# A minibinder interface with a Lactobacillaceae tail assembly chaperone

Target, a tail assembly chaperone from Lactobacillaceae: MKITLNQKEYKLNFGVGFVIALDKQYNTELLDIEFGTGVNTMYMRLQSDNPSALYEVLKATLVGQYDLTETDFDAWVDSLESDEAYTSFFKELLTNLETRRQTGRLIANYKKVLNDLEKNQAKKPTNK

Starting design, a 76-residue minibinder: QLSYDDLMEILASRYTRRQVRRQKARAGEEIIELRARGASSLSPKEEIRLGGLFIIYAVFQRLLEKGVFSDDDDDD

This is the structural model for those sequences.
Amino acid sequence: MKITLNQKEYKLNFGVGFVIALDKQYNTELLDIEFGTGVNTMYMRLQSDNPSALYEVLKATLVGQYDLTETDFDAWVDSLESDEAYTSFFKELLTNLETRRQTGRLIANYKKVLNDLEKNQAKKPTNK
Amino acid sequence: QLSYDDLMEILASRYTRRQVRRQKARAGEEIIELRARGASSLSPKEEIRLGGLFIIYAVFQRLLEKGVFSDDDDDD
Repeated sequence: MKITLNQKEYKLNFGVGFVIALDKQYNTELLDIEFGTGVNTMYMRLQSDNPSALYEVLKATLVGQYDLTETDFDAWVDSLESDEAYTSFFKELLTNLETRRQTGRLIANYKKVLNDLEKNQAKKPTNK
Repeated sequence: QLSYDDLMEILASRYTRRQVRRQKARAGEEIIELRARGASSLSPKEEIRLGGLFIIYAVFQRLLEKGVFSDDDDDD
């Protein structure tokens, strides 16, 4: 997956550097054990077409290649050919997160949890 | 920062099967509650928490499916 910034093409990197960059900002704890939540949090936000999530994900995929400023991001969005190109970029990012070795298992587990919870809600008696 | 498998190993060594069941249920209830509010109404901290709860739930579910606990006599 590639992006053009200032007339130069960059390959988006979904490797460990991407995960670390997100997890520095997006983390939580369980029983006093800290762990990163970056991929799951961004996956959820990208599904709502959230532009700040798009910026943070792109910034993280470019670590060590290009320092993506808000100004450069806004210019890139304005350079897109159509609203469909913009929406398709979100879908392509989601597909990369689902299929990459570094992130795909996290997303598969996320989907498995949703499915399990939907089954459990269907079984519960409701007085609500 | 710990990996998913590192979290499973630590949790299996520290907690009983009953504690894991309880924590999974609490995580599941919190996911349902936060999702019912809608993504646009969550604060940034709540969005981070919700993302983490999916990991927490998945780890606990896997522990219950495949984990070996010191107190497995509580399973009857």

## The site

On one side of the site, target strands and a connecting loop presented the hydrophobic Leu30, Leu31, Ile33 and Phe35. On the other, a target helix ran from Asn109 to Gln121, and a further helical stretch contributed Asn40, Met44 and Arg45. In the starting design, binder helix 3 reached all three regions, helix 1 lay mainly along the strands, and helix 2 met target Leu114, Leu117 and Gln121.

All structures and outcomes described here were predicted by computation, and none was checked by experiment. Each step was compared with the template, meaning the best design up to that point.

## The hydrophobic patches and target Arg45

Step 1 changed binder Leu7 to Phe and Leu50 to Asp, and the pair came out behind in the prediction. Leu7, in helix 1, had rested against target Ile33 and Phe35, while Leu50, in helix 3, had covered target Met44. The variant could not be placed reliably on the target. A ring may have crowded the strands, or a carboxylate may have been costly to bury against methionine, but the two effects could not be separated.

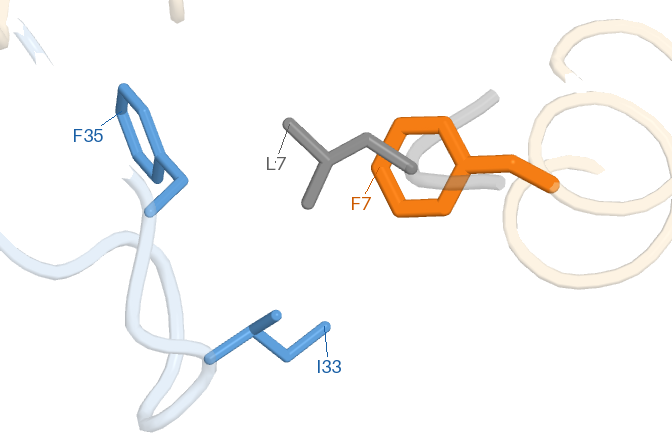
Binder Leu7 to Phe beside target Ile33 and Phe35, with the variant laid onto the earlier design's pose, the old side chain gray, the new one orange and target residues blue. Only one of the repeated predictions is pictured each time, with dashes for its possible hydrogen bonds; the discussion ignores those that don't recur across predictions.

Step 2, binder Glu47 to Gln, was expected to reduce affinity. This helix 3 glutamate had lain against target Arg45 and formed a salt bridge with it. Glutamine has nearly the same shape but no charge, so the missing attraction was the likely cause, although the variant's position was too uncertain to show its contacts.

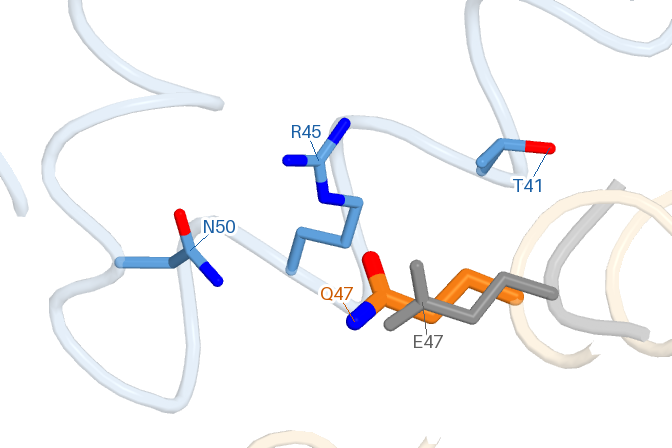
Binder Glu47 to Gln, with target Thr41, Arg45 and Asn50.

In step 3, binder Arg35 to Tyr came out behind the template in the prediction. Arg35 had reached from helix 2 to target Leu114, and no dependable binding arrangement emerged for the tyrosine variant. The flexible stem of arginine may have fitted along the leucine in a way that a rigid ring could not. The starting design remained the template.

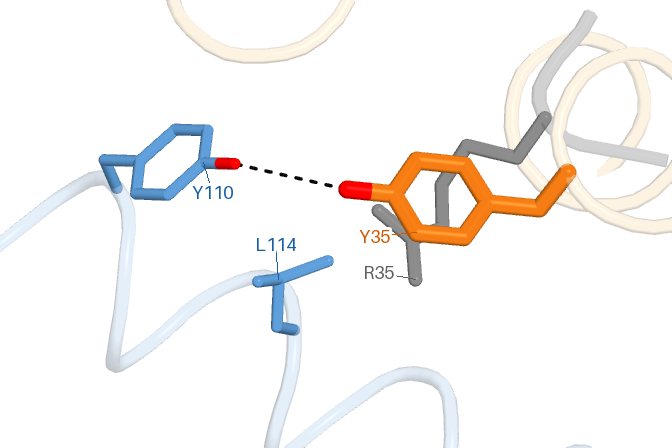
Binder Arg35 to Tyr, with target Tyr110 and Leu114.

## Binder helices 1 and 2

Step 4 changed binder Asp5 to Leu and came out ahead in the prediction. Neither side chain at this helix 1 position kept a consistent contact with the target, so the contacts did not explain the gain. Leucine favors a helix more than aspartate does, which made an effect on the binder's own fold one possibility. This variant became the template.

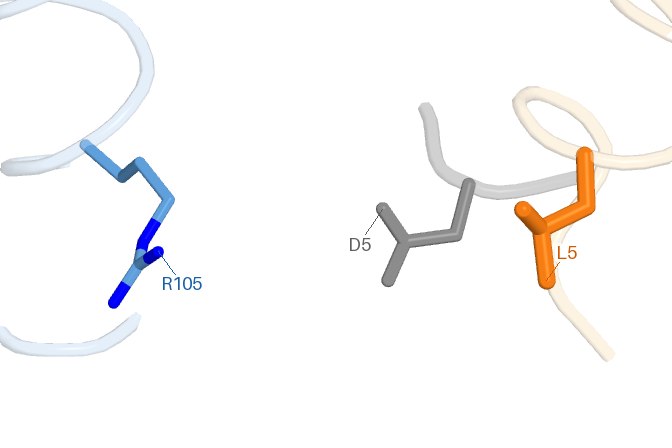
Binder Asp5 to Leu, with target Arg105.

Binder Ile31 to Trp, in step 5, was expected to reduce affinity sharply. Ile31 in helix 2 had made a hydrophobic contact with target Leu117, whereas the tryptophan variant had no well-defined position on the target. Both residues are hydrophobic, so the trouble probably lay in fitting a much larger side chain between the helices.

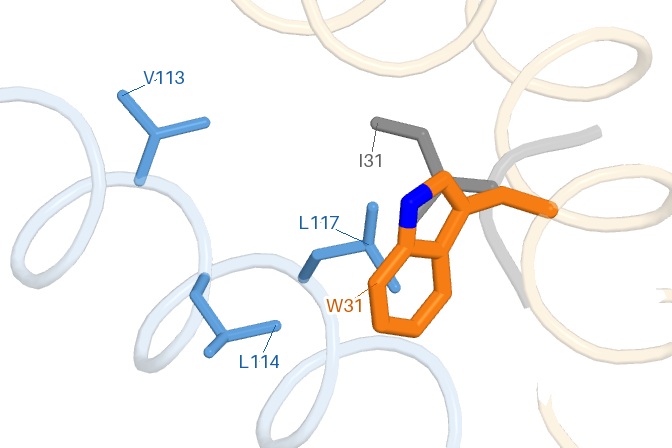
Binder Ile31 to Trp, with target Val113, Leu114 and Leu117.

Step 6, binder Lys24 to Ala, came out far behind in the prediction. Lys24, also in helix 2, had only grazed target Asp116, and the modelled complex became unreliable without it. So faint a contact did not by itself account for the size of the loss. A positive charge near the aspartate may have mattered, since electrostatic attraction acts beyond touching distance. Neither helix 2 substitution was kept.

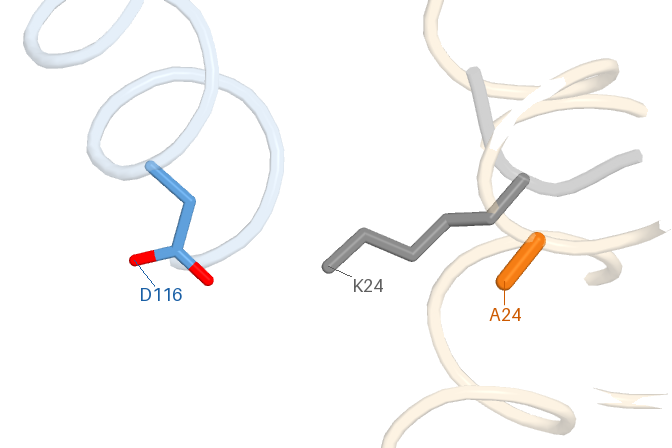
Binder Lys24 to Ala, with target Asp116.

## The start of binder helix 3

Step 7 introduced binder Glu47 to Gln into the template carrying Leu5, and it came out behind in the prediction. Gln47 still lay against target Arg45, but a hydrogen bond took the place of the salt bridge. Together with step 2, this suggested that a neutral polar partner could not fully replace a negative charge opposite that arginine. Glu47 stayed.

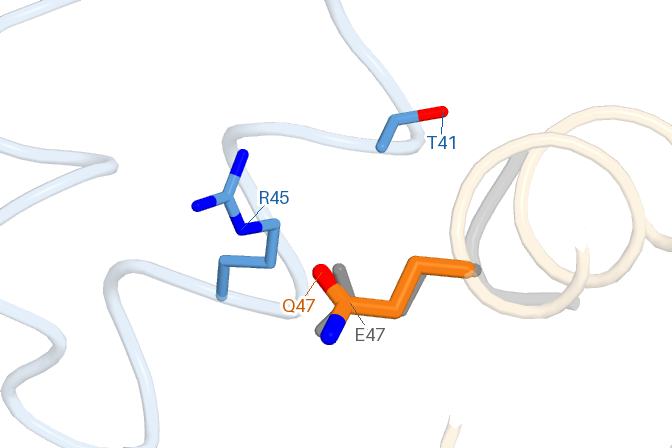
Binder Glu47 to Gln, with target Thr41 and Arg45.

In step 8, binder Gly52 to Tyr was expected to reduce affinity greatly. The glycine had sat just within reach of target Thr28, Phe35 and Thr37, and the variant gave no trustworthy complex. Glycine lets a helix approach a surface closely, and there was probably no room here for an aromatic ring. The substitution was dropped.

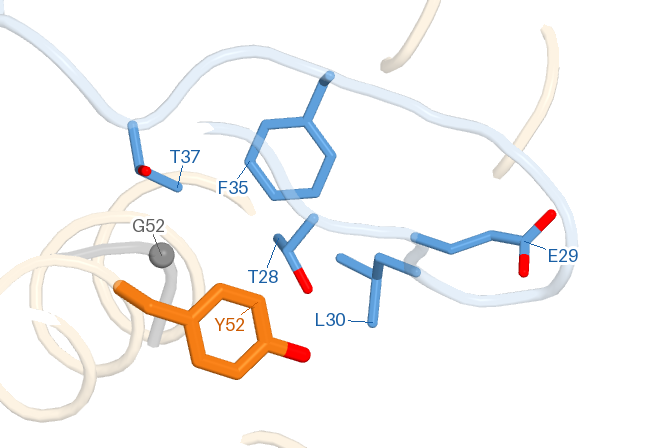
Binder Gly52 to Tyr, with target Thr28, Glu29, Leu30, Phe35 and Thr37.

Step 9, binder Ile48 to Val, came out about level in the prediction. Valine kept the contacts that isoleucine had made with target Tyr26 and Asn27, although elsewhere binder Tyr57 lost its close packing against target Asp116. The extra carbon of isoleucine apparently added little, and the template was left unchanged.

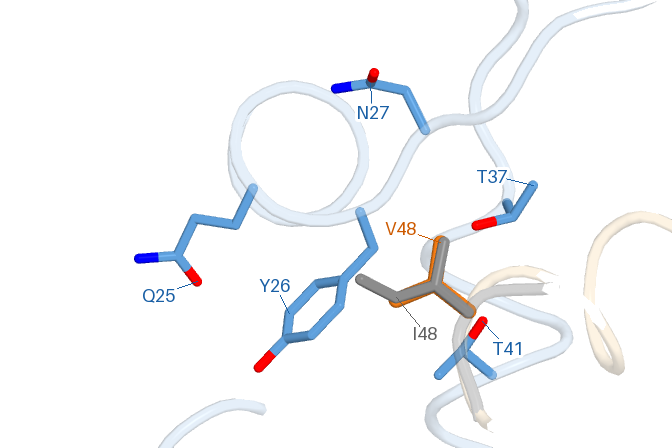
Binder Ile48 to Val, with target Gln25, Tyr26, Asn27, Thr37 and Thr41.

## The two flanks of the site

Step 10 changed binder Ile32 to Tyr, which was expected to reduce affinity. Both side chains reached from helix 2 to target Gln121, so the contacts offered no clear reason for the difference. Keeping a contact was no assurance of an equally favorable fit, and Ile32 was retained.

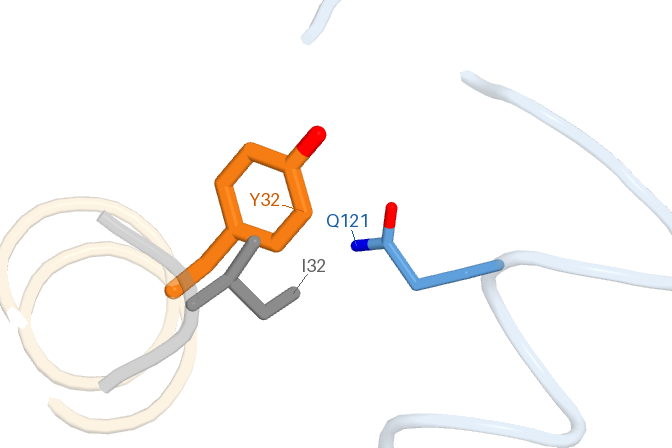
Binder Ile32 to Tyr, with target Gln121.

Binder Arg14 to Ala and Ile55 to Asn, combined in step 11, came out far behind in the prediction. Arg14 in helix 1 had leaned on target Leu31, and Ile55 in helix 3 had nestled against target Phe35 and Thr37. The variant's placement was too doubtful to interpret. Alanine removed most of one side chain and asparagine put a polar amide in a largely hydrophobic contact, so either or both could have been responsible.

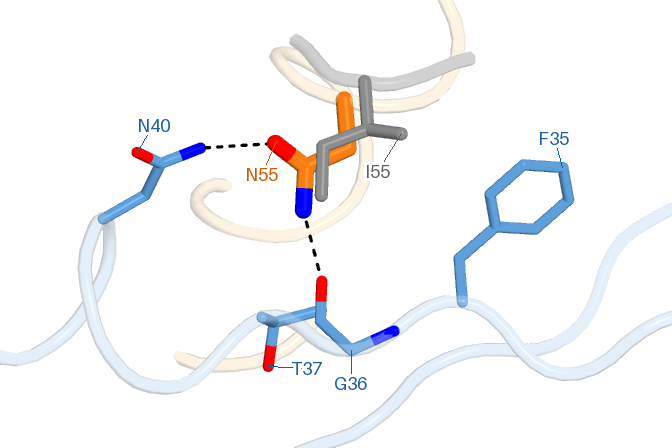
Binder Ile55 to Asn, with target Phe35, Gly36, Thr37 and Asn40.

Step 12, binder Tyr57 to Phe, was expected to reduce affinity. The ring on helix 3 still met target Val113 and Leu117, but without its hydroxyl it lost both the packing and the hydrogen bond with target Asp116. Binder Gln61 gained hydrogen bonds to target Lys112 and Asp116, apparently without making up the difference. Tyrosine seemed to suit this spot because it served hydrophobic and acidic neighbors at once.

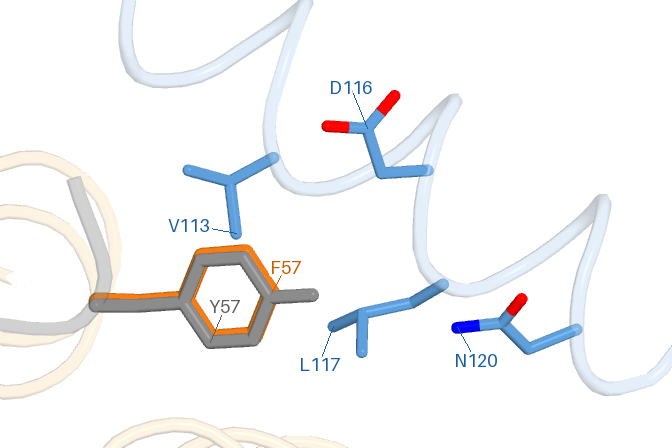
Binder Tyr57 to Phe, with target Val113, Asp116, Leu117 and Asn120.

With binder Arg14 to Met, step 13 came out far behind in the prediction. Arginine had lain against target Leu31, while the methionine variant could not be positioned with any certainty. Methionine also offers a long, flexible chain, so the result pointed to a role for arginine's charged, hydrogen-bonding tip. Losing that tip could also have contributed in step 11. The template still differed from the start only by Leu5.

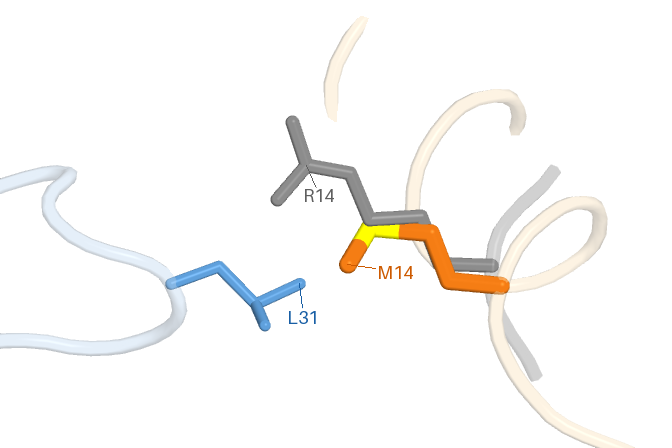
Binder Arg14 to Met, with target Leu31.

## Along binder helix 3 and its surroundings

Step 14 changed binder Phe54 to Ile and came out far ahead in the prediction. Phenylalanine had contacted target Met44, Tyr110, Val113 and Leu114, of which isoleucine kept only Tyr110 and Val113. Helix 1 also shifted its contacts relative to the template: binder Leu7 picked up target Phe35, and binder Leu11 and Arg14 picked up target Ile33. Leu11 left target Leu30 and Leu31, and binder Tyr57 lost its packing against target Asp116.

The smaller side chain may have let the whole binder settle more comfortably against the strands, even though position 54 itself touched less of the target. This variant became the template.

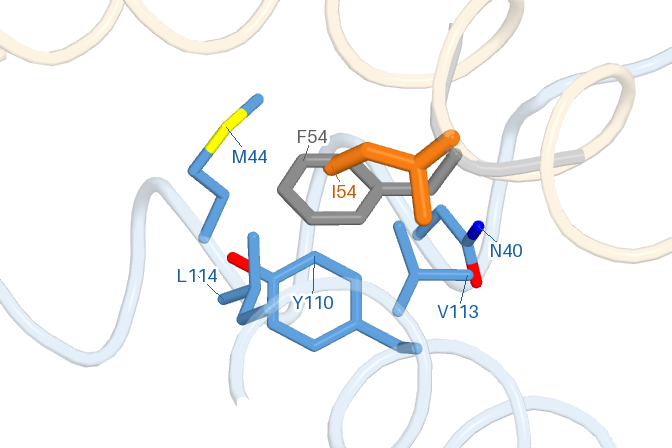
Binder Phe54 to Ile, with target Asn40, Met44, Tyr110, Val113 and Leu114.

Step 15 paired binder Gln23 to Leu with Ala58 to Ser and was expected to reduce affinity greatly. Gln23 in helix 2 had brushed target Leu31, whereas leucine made no lasting contact. Ser58 in helix 3, like alanine, only skimmed target Asn109 and Val113. Elsewhere, binder Arg14 lost its hydrogen bond to the backbone of target Leu31 and its contact with Ile33, and binder Ile48 lost target Asn27. Binder Leu7 and Val59 gained target Ile33 and Phe35, respectively. The spread of changes suggested a less favorable seating of the binder, which could not be assigned to either substitution, and neither was kept.

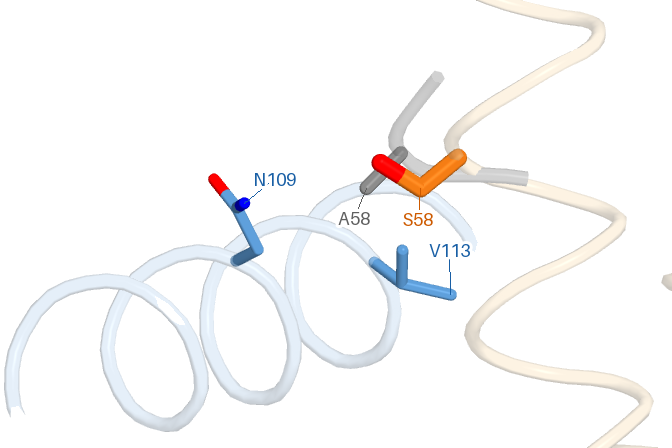
Binder Ala58 to Ser, with target Asn109 and Val113.

Step 16 combined binder Ile48 to Pro with Gln61 to Met and was expected to enhance affinity. Pro48 kept the contacts with target Tyr26 and Asn27 and added a backbone hydrogen bond to target Thr37. Proline is often tolerated near the start of a helix, where it may have steadied the backbone. Met61 gave up glutamine's hydrogen bond to target Asp116 and instead lay across Lys112, Val113 and Asp116. That aspartate also gained a salt bridge with binder Lys24 and renewed packing with binder Tyr57. Either substitution could have supplied the benefit, and both were carried forward.

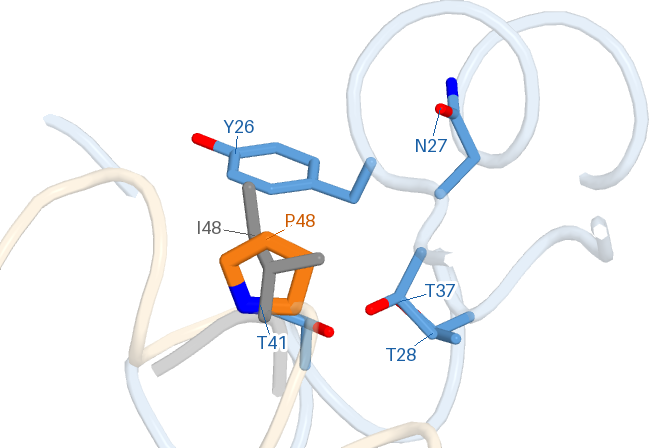
Binder Ile48 to Pro, with target Tyr26, Asn27, Thr28, Thr37 and Thr41.

## The whole interface

The best design overall came from step 16 and carried Asp5 to Leu, Ile48 to Pro, Phe54 to Ile and Gln61 to Met. It came out far ahead of the starting design in the prediction, with a confidently modelled interface.

Final design: QLSYLDLMEILASRYTRRQVRRQKARAGEEIIELRARGASSLSPKEEPRLGGLIIIYAVFMRLLEKGVFSDDDDDD

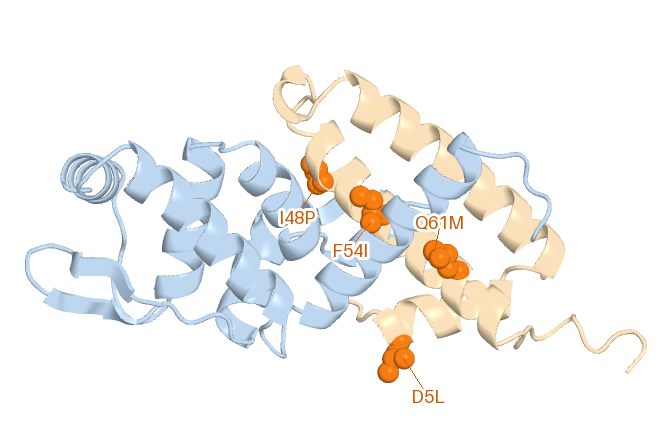
The whole final complex, with the target pale blue, the binder pale orange and the side chains that differ from the start as orange spheres.

The predictions favored an interface carried by a largely hydrophobic binder helix 3. Isoleucine was preferred to phenylalanine at position 54, against target Tyr110 and Val113. Binder Leu50 covered target Met44, and binder Ile55 and Ile56 covered target Phe35, though none of these was varied alone. Pro48 and Met61 were favored as a pair. Binder Leu7, Ile10 and Leu11 supplied aliphatic contacts around target Ile33, while Leu5 was favored without any steady contact.

Around this core, the predictions favored specific polar partners: a negative charge at binder position 47 for target Arg45, arginine at 14 beside target Leu31, and both lysine at 24 and the tyrosine hydroxyl at 57 for target Asp116. They argued against removing those groups, against aromatic replacements at binder positions 31, 32 and 35, and against bulk in place of Gly52. Polar substitutions at 50, 55 and 58 also warranted caution, though each fell behind only in combination with another change.